# Shaping a nanobody against NlpE

The target was the copper resistance protein NlpE from Alcaligenaceae.

Target sequence: MMKLTLTCALTLALLAGCAPSQTQSGRGAPPDGHTARNSLDWAGSYEGTLPCADCPGIRTRLILSQDNRYERQTQYLDRQPQPEVVTGSFSWESDGSTIRLDAAGDSQRYFVGENQVTMLYRDGTRPTGPLALHYVLRRAQ

Starting nanobody, numbered sequentially along the chain: QVQLVESGGGLVQAGGSLRLSCAASGSTFSISYSGWYRQAPGKQRELVAAINSEGELEYADSVKGRFTLSRDNAKNTVYLQMNSLKPEDTAVYYCNVFVSRFYWGQGTQVTVSS

Predicted starting complex, target first:
Amino acid sequence: MMKLTLTCALTLALLAGCAPSQTQSGRGAPPDGHTARNSLDWAGSYEGTLPCADCPGIRTRLILSQDNRYERQTQYLDRQPQPEVVTGSFSWESDGSTIRLDAAGDSQRYFVGENQVTMLYRDGTRPTGPLALHYVLRRAQ
Amino acid sequence: QVQLVESGGGLVQAGGSLRLSCAASGSTFSISYSGWYRQAPGKQRELVAAINSEGELEYADSVKGRFTLSRDNAKNTVYLQMNSLKPEDTAVYYCNVFVSRFYWGQGTQVTVSS
């Protein structure tokens, strides 16, 4: 199977050889071609309370529009009497399931899932462990 | 509002054991995150152990094998069993839970003497 694609080398010749040294750079769209952008009803309002080291939480609402605009509301509980509101545009990353806000939104990235979005760390990794559930904003109805 | 009642701290000799408990009361319907943090004088608060509603557990490397976190969902109580205590475990221990927001306990002192 792979050897025939190796044919490209393939002619590709293929076989031989080495155990086929493929790069690990397949971090784009999922193998089945289904992405959040093409398969989910992602436009809508998402909300949750994010962790805060020295306050009861950061109440967050993210509203995504079909025209790739967003509104993000954030409020540090017990510190801010009113939420801060930021609006702007977002783009889909090459995986088709991650969005990135523009500079007005601090270039924040979210992984878009079914009825939820997950706030990513600055390096693009997903939160793990027991607290990871609180980096998920869930669809509000 | 959620109220947290922490108990079980105190003074203990090295090698001893303590069991901390944190009971969440009030009009709570579900707790999606519970954990223990600690803060020694002059240091930053650090995670000790945590569990979420899906049963995922995490322990700080410094306490693995010595501390065991458990939870009684019917009582909305989380426990930290601390065995083989060392002087470096001396700190104020804080309970942290999420209901509709994060709540912190007032802290309970654990002092381990050599």

Every structure here was computed, and every effect on binding reflects a prediction model's assessment of the interface rather than a measurement.

## The aromatic residues of CDR3

The first design made the change Phe102Leu in the binder's CDR3. In the starting nanobody, Phe102 rested against the target's Pro51, Pro56, Leu131 and His134, and its backbone formed a hydrogen bond with that of Pro56.

The change was predicted to be very harmful, so the starting nanobody remained the current lead. The model could not place the variant on NlpE with confidence, which left no contacts to inspect. Leucine is hydrophobic too, so the loss suggested that this site needed something more specific, perhaps the broad, flat face of a ring.

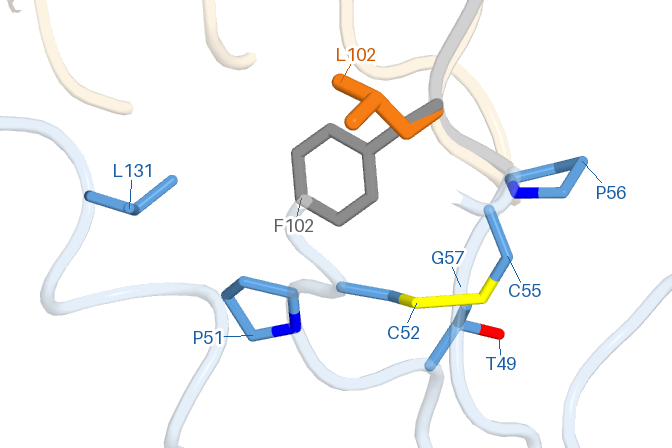
Phe102Leu is laid onto the earlier design's pose, with the old side chain in gray, the new one in orange and target residues, including Pro51, Pro56 and Leu131, in blue. Only one of the repeated predictions is pictured each time, with dashes for its possible hydrogen bonds; the text goes by what most predictions agree on, which may be fewer bonds.

The next design changed another CDR3 aromatic with Phe98Trp. The original phenylalanine touched Thr49 and His134 of the target.

This was predicted to be helpful, and the design became the current lead. Trp98 kept both contacts, reached the target's Leu50 and Pro51 as well, and formed a hydrogen bond to His134. Nearby, binder Arg101 gained a contact with target Leu77, while binder Phe102 lost its contact with His134. Tryptophan offers a larger ring system and an NH group that phenylalanine lacks, and the gain probably came from covering more of the target while adding a polar contact.

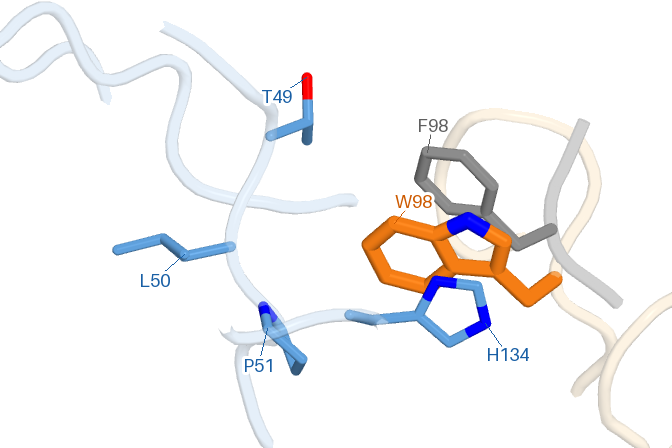
Phe98Trp is shown with target residues Thr49, Leu50, Pro51 and His134.

## Side chains across the three CDRs

Three changes came together in the following design: Phe29Arg, Glu58Gln and Arg101Thr. In CDR1, Phe29 had no consistent contact with NlpE, and in CDR2, Glu58 lay against target Pro130. Arg101, in CDR3, touched the target's Pro56 and Leu77 and formed a salt bridge with its Asp78.

The combination was predicted to be harmful and was dropped. Arg29 also lacked a lasting contact, and Gln58 still lay against Pro130. Thr101 made a hydrogen bond to the backbone of target Pro56, but the arginine's packing and salt bridge were gone. Trading a long, charged side chain for a short, neutral one was a plausible cause, although no design separated it from the other two changes.

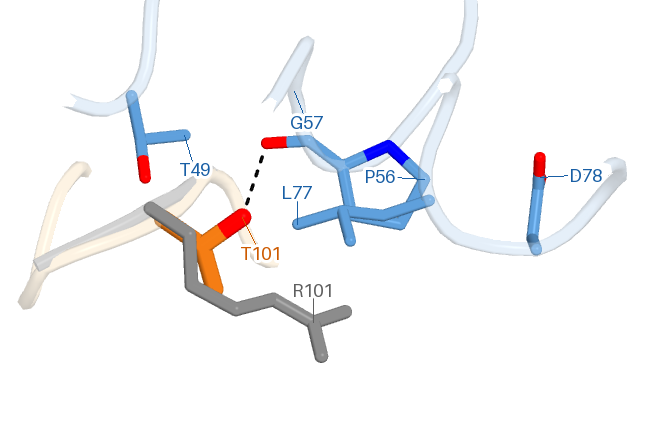
Arg101Thr appears beside target residues including Pro56, Leu77 and Asp78.

Tyr33Lys altered a CDR1 residue whose ring sat against the target's Pro130 and Leu131.

The prediction was strongly harmful, and the current lead stayed in place. No reliable binding arrangement emerged for the variant. Proline and leucine present a nonpolar surface, which a flexible chain ending in a positive charge would probably cover less well than an aromatic ring did.

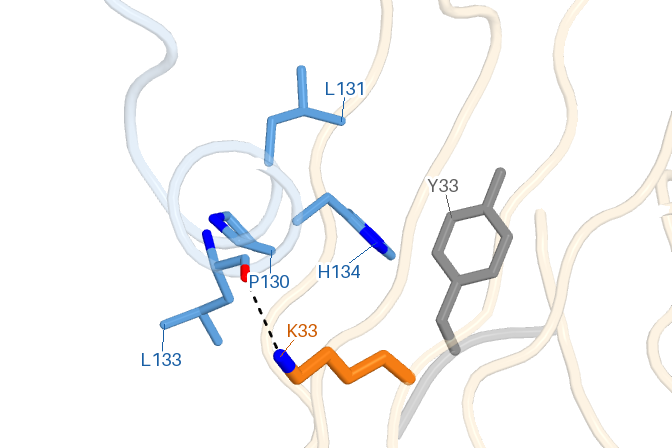
Tyr33Lys is drawn with the target's Pro130, Leu131, Leu133 and His134.

In CDR2, the next change was Glu56Asn. In the current lead, the binder's Glu56 touched target Gly129 and Pro130 and formed a hydrogen bond to the Gly129 backbone.

Asparagine was predicted to be very harmful here, so glutamate stayed. The variant's position on the target was too uncertain to interpret. Asparagine is one carbon shorter and uncharged, so it may have been unable to reach the same backbone group, though the lost charge could also have mattered.

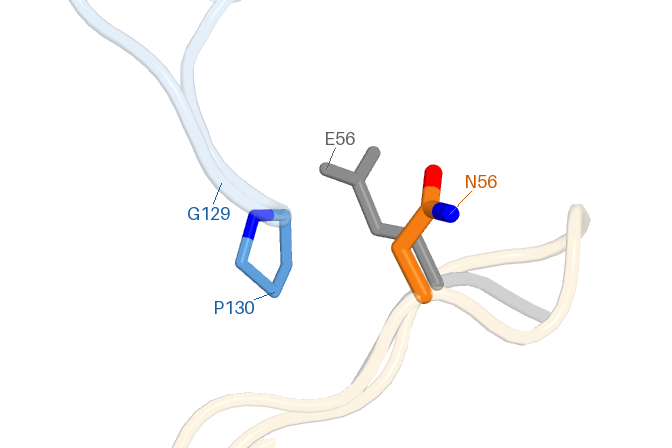
Glu56Asn is shown next to Gly129 and Pro130 of the target.

## CDR3 beside the target's Pro51 and Pro56

Phe102Thr put a small polar residue into CDR3. With Trp98 in place, the binder's Phe102 contacted target Pro51, Cys52, Pro56 and Leu131, and retained its backbone hydrogen bond with Pro56.

The change came out as very harmful in the prediction and was discarded. The model found no dependable complex. Threonine could in principle make the same backbone bond, so the likelier problem was the loss of the ring that had spanned those four target residues.

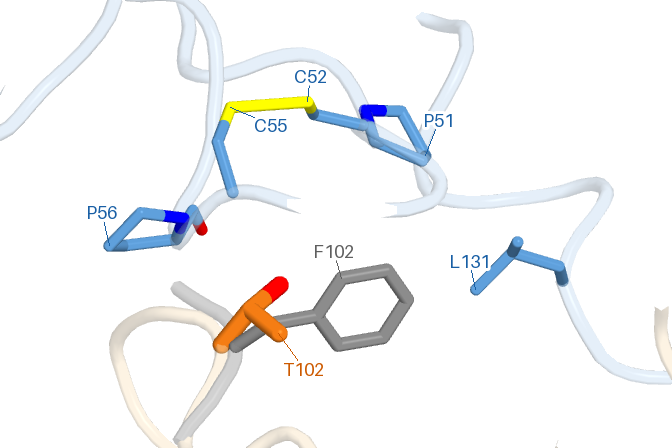
Phe102Thr is overlaid on the earlier design's pose among target Pro51, Cys52, Cys55, Pro56 and Leu131.

Phe102Tyr kept the ring that lay against the target's Pro51, Cys52, Pro56 and Leu131, and added a hydroxyl at its tip.

This too was predicted to be very harmful, leaving the current lead unchanged. Without a trustworthy placement, the reason could only be inferred: the hydroxyl may have lacked room, or been buried without a hydrogen-bonding partner. A substitution that looks conservative in a sequence can be disruptive in a closely fitted site.

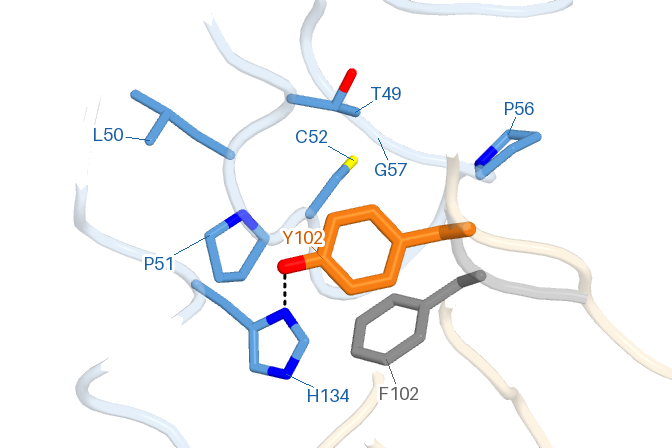
Phe102Tyr is pictured with target residues including Pro51, Cys52, Pro56 and His134.

## Around the target's Pro130 and Leu131

Ala50Ser added a hydroxyl to a small CDR2 side chain. The binder's Ala50 had been in contact with target Pro130.

A large harmful effect was predicted, and the change was not kept. The model did not settle on a convincing bound position. Serine is slightly larger and more polar than alanine, and either property might have been unwelcome so close to the proline ring.

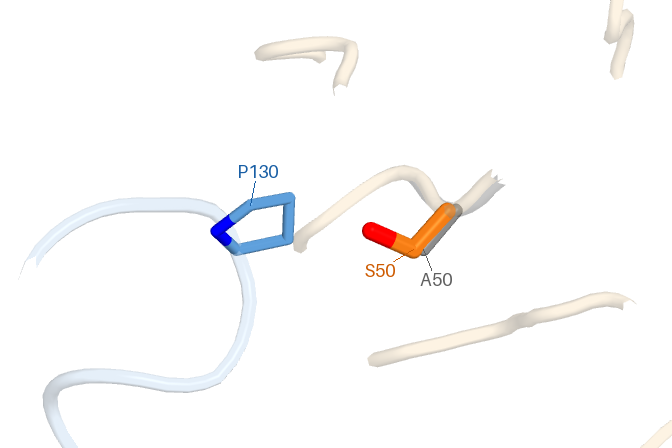
Ala50Ser is laid onto the earlier design's pose beside target Pro130.

Tyr33Arg returned to the CDR1 ring that covered the target's Pro130 and Leu131.

Arginine was predicted to be strongly harmful, and the current lead kept its tyrosine. No contacts could be assigned with confidence. Arginine has a flat end group that can stack, but it fared as lysine had, suggesting that a long, positively charged side chain was a poor substitute for a ring on this nonpolar patch.

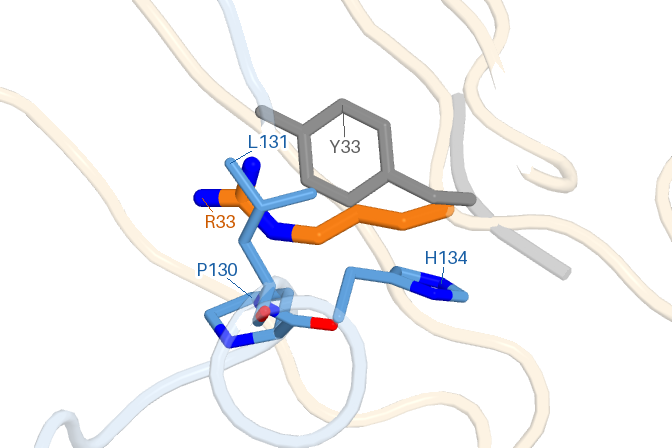
Tyr33Arg is superimposed on the earlier design's pose with target Pro130, Leu131 and His134.

Phe102Val placed a compact hydrophobic residue where the binder's ring bridged from target Leu131 to Pro51, Cys52 and Pro56.

The design was set aside because the change was predicted to be very harmful. It gave no well-defined complex. Valine resembles threonine in shape but has no hydroxyl, so polarity alone was unlikely to explain the threonine result. Both were probably too short to fill the site.

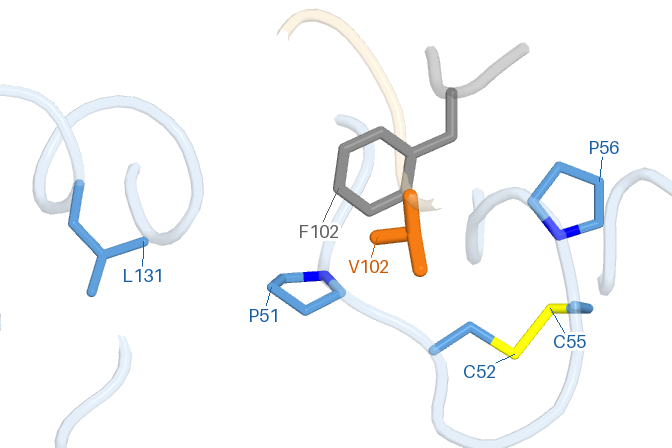
Phe102Val is shown among the target's Pro51, Cys52, Cys55, Pro56 and Leu131.

Phe102Ile offered one more carbon than valine, replacing the same ring against target Pro51, Cys52, Pro56 and Leu131.

Again the predicted effect was very harmful, and Phe102 stayed. The bound arrangement was uncertain here as well. Taken with leucine, threonine, tyrosine and valine, this result pointed to a site that favored the particular shape of phenylalanine: a flat ring with nothing added at its tip.

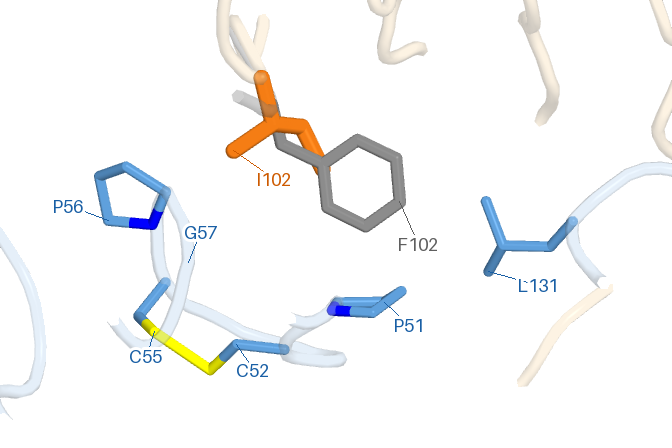
Phe102Ile is placed on the earlier design's pose near target residues including Pro51, Cys52, Pro56 and Leu131.

Ala50Gly removed the CDR2 methyl group that rested against target Pro130.

The model predicted this to be helpful, and the design, now carrying Gly50 and Trp98, became the current lead. Gly50 only grazed Pro130, while the binder's framework residue Tyr37 gained a contact with target Ala53. Removing the methyl may have let the two proteins settle together a little differently. That reading also fitted the serine result, since the predictions at this position improved as the residue shrank.

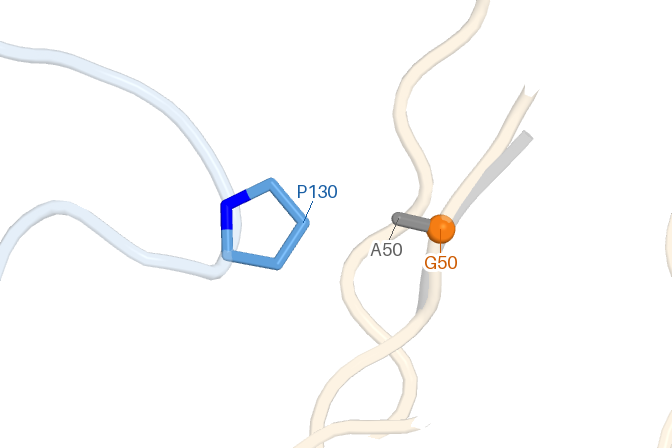
Ala50Gly is drawn beside the target's Pro130.

Ile51Val shortened the adjacent CDR2 residue, which made only glancing contact with target Pro130.

It was predicted to be harmless, with no clear benefit either, so the current lead kept Ile51. Valine brushed Pro130 just as lightly. The missing carbon had probably contributed little to the interface.

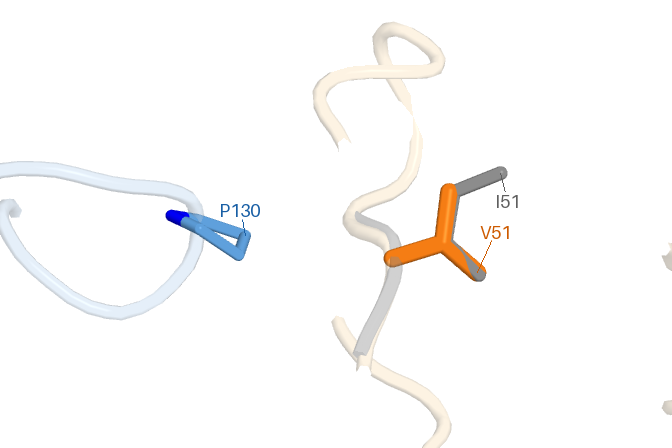
Ile51Val is shown with Pro130 of the target.

## Near the target's Leu131, His134 and Thr49

Another design combined Tyr33Phe, Ser53Asp and Ser100Asp. The binder's Tyr33 lay against target Pro130 and Leu131, its Ser53 in CDR2 had no persistent contact, and its Ser100 in CDR3 just reached target Thr49.

Together the changes were predicted to be helpful, and all three passed into the current lead. Phe33 kept both of the tyrosine's contacts, Asp53 found no regular partner, and Asp100 still only skimmed Thr49. The contacts therefore did not explain the gain, and no single change could be credited. They did suggest that position 33 could do without its hydroxyl as long as the ring remained.

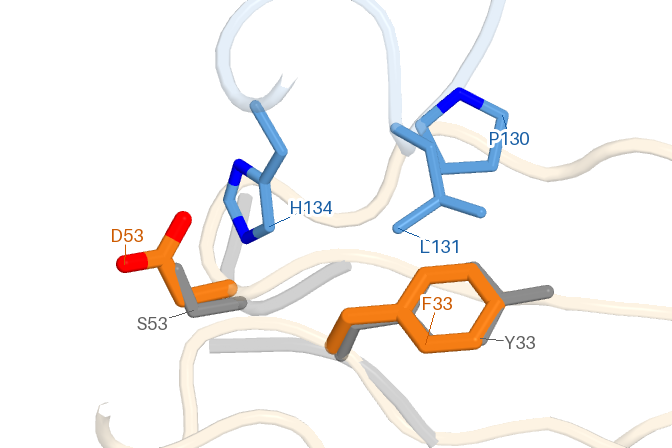
Tyr33Phe and Ser53Asp appear with target residues Pro130, Leu131 and His134.

Trp98Thr exchanged a large CDR3 side chain for a small one. In the current lead, the tryptophan spread across the target's Thr49, Leu50, Pro51 and His134.

Threonine was predicted to be very harmful, and Trp98 was retained. The model could no longer position the nanobody reliably. With tryptophan favored over phenylalanine and threonine far behind tryptophan, broad aromatic coverage seemed to be what this position supplied.

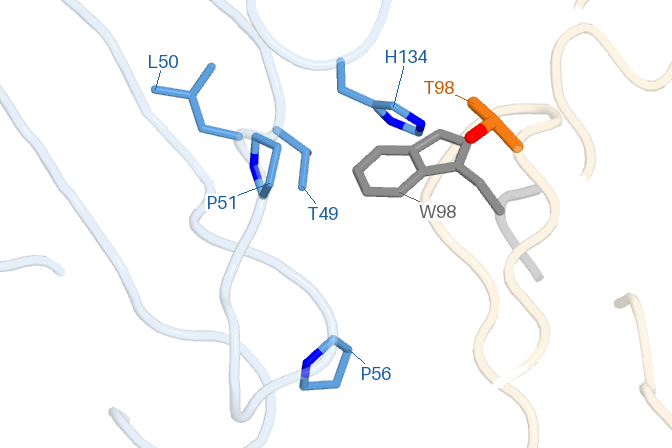
Trp98Thr is shown against the target's Thr49, Leu50, Pro51, Pro56 and His134.

## The interface as a whole

The best design overall carried Tyr33Phe, Ala50Gly, Ser53Asp, Phe98Trp and Ser100Asp. It was predicted to bind far better than the starting nanobody, and its interface was modelled with confidence.

Final sequence: QVQLVESGGGLVQAGGSLRLSCAASGSTFSISFSGWYRQAPGKQRELVAGINDEGELEYADSVKGRFTLSRDNAKNTVYLQMNSLKPEDTAVYYCNVWVDRFYWGQGTQVTVSS

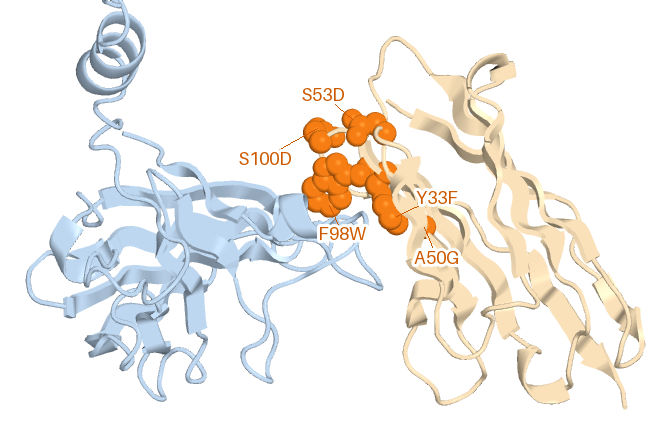
The whole final complex is shown with the target in pale blue, the binder in pale orange and the side chains that differ from the start as orange spheres.

For this face of NlpE, the predictions favored three aromatic binder residues on a proline-rich surface. Phe102 lay against target Pro51, Cys52, Pro56 and Leu131, with a backbone hydrogen bond to Pro56, and none of its tested replacements was tolerated. Position 98 did best with tryptophan, covering target Thr49 through Pro51 and His134. Position 33 suited a ring, either phenylalanine or tyrosine, over target Pro130 and Leu131.

Around these, the predictions favored glycine at binder position 50 and glutamate at position 56, beside target Gly129. The binder's Asn52 and Glu58 touched target Pro130, and its Ser32 formed a hydrogen bond to His134. Binder Arg101, against target Pro56 and Leu77, looked worth keeping, although it was only changed in combination. The framework also took part through residues that were never varied: Tyr37 and Trp104 met target Ala53, Arg45 met target Asp54, and Trp104 formed a hydrogen bond to the backbone of target Cys55.

The binder changes to avoid, by these predictions, were replacing any of the three rings with a non-aromatic side chain, adding a hydroxyl at position 50 or 102, and shortening Glu56 to asparagine.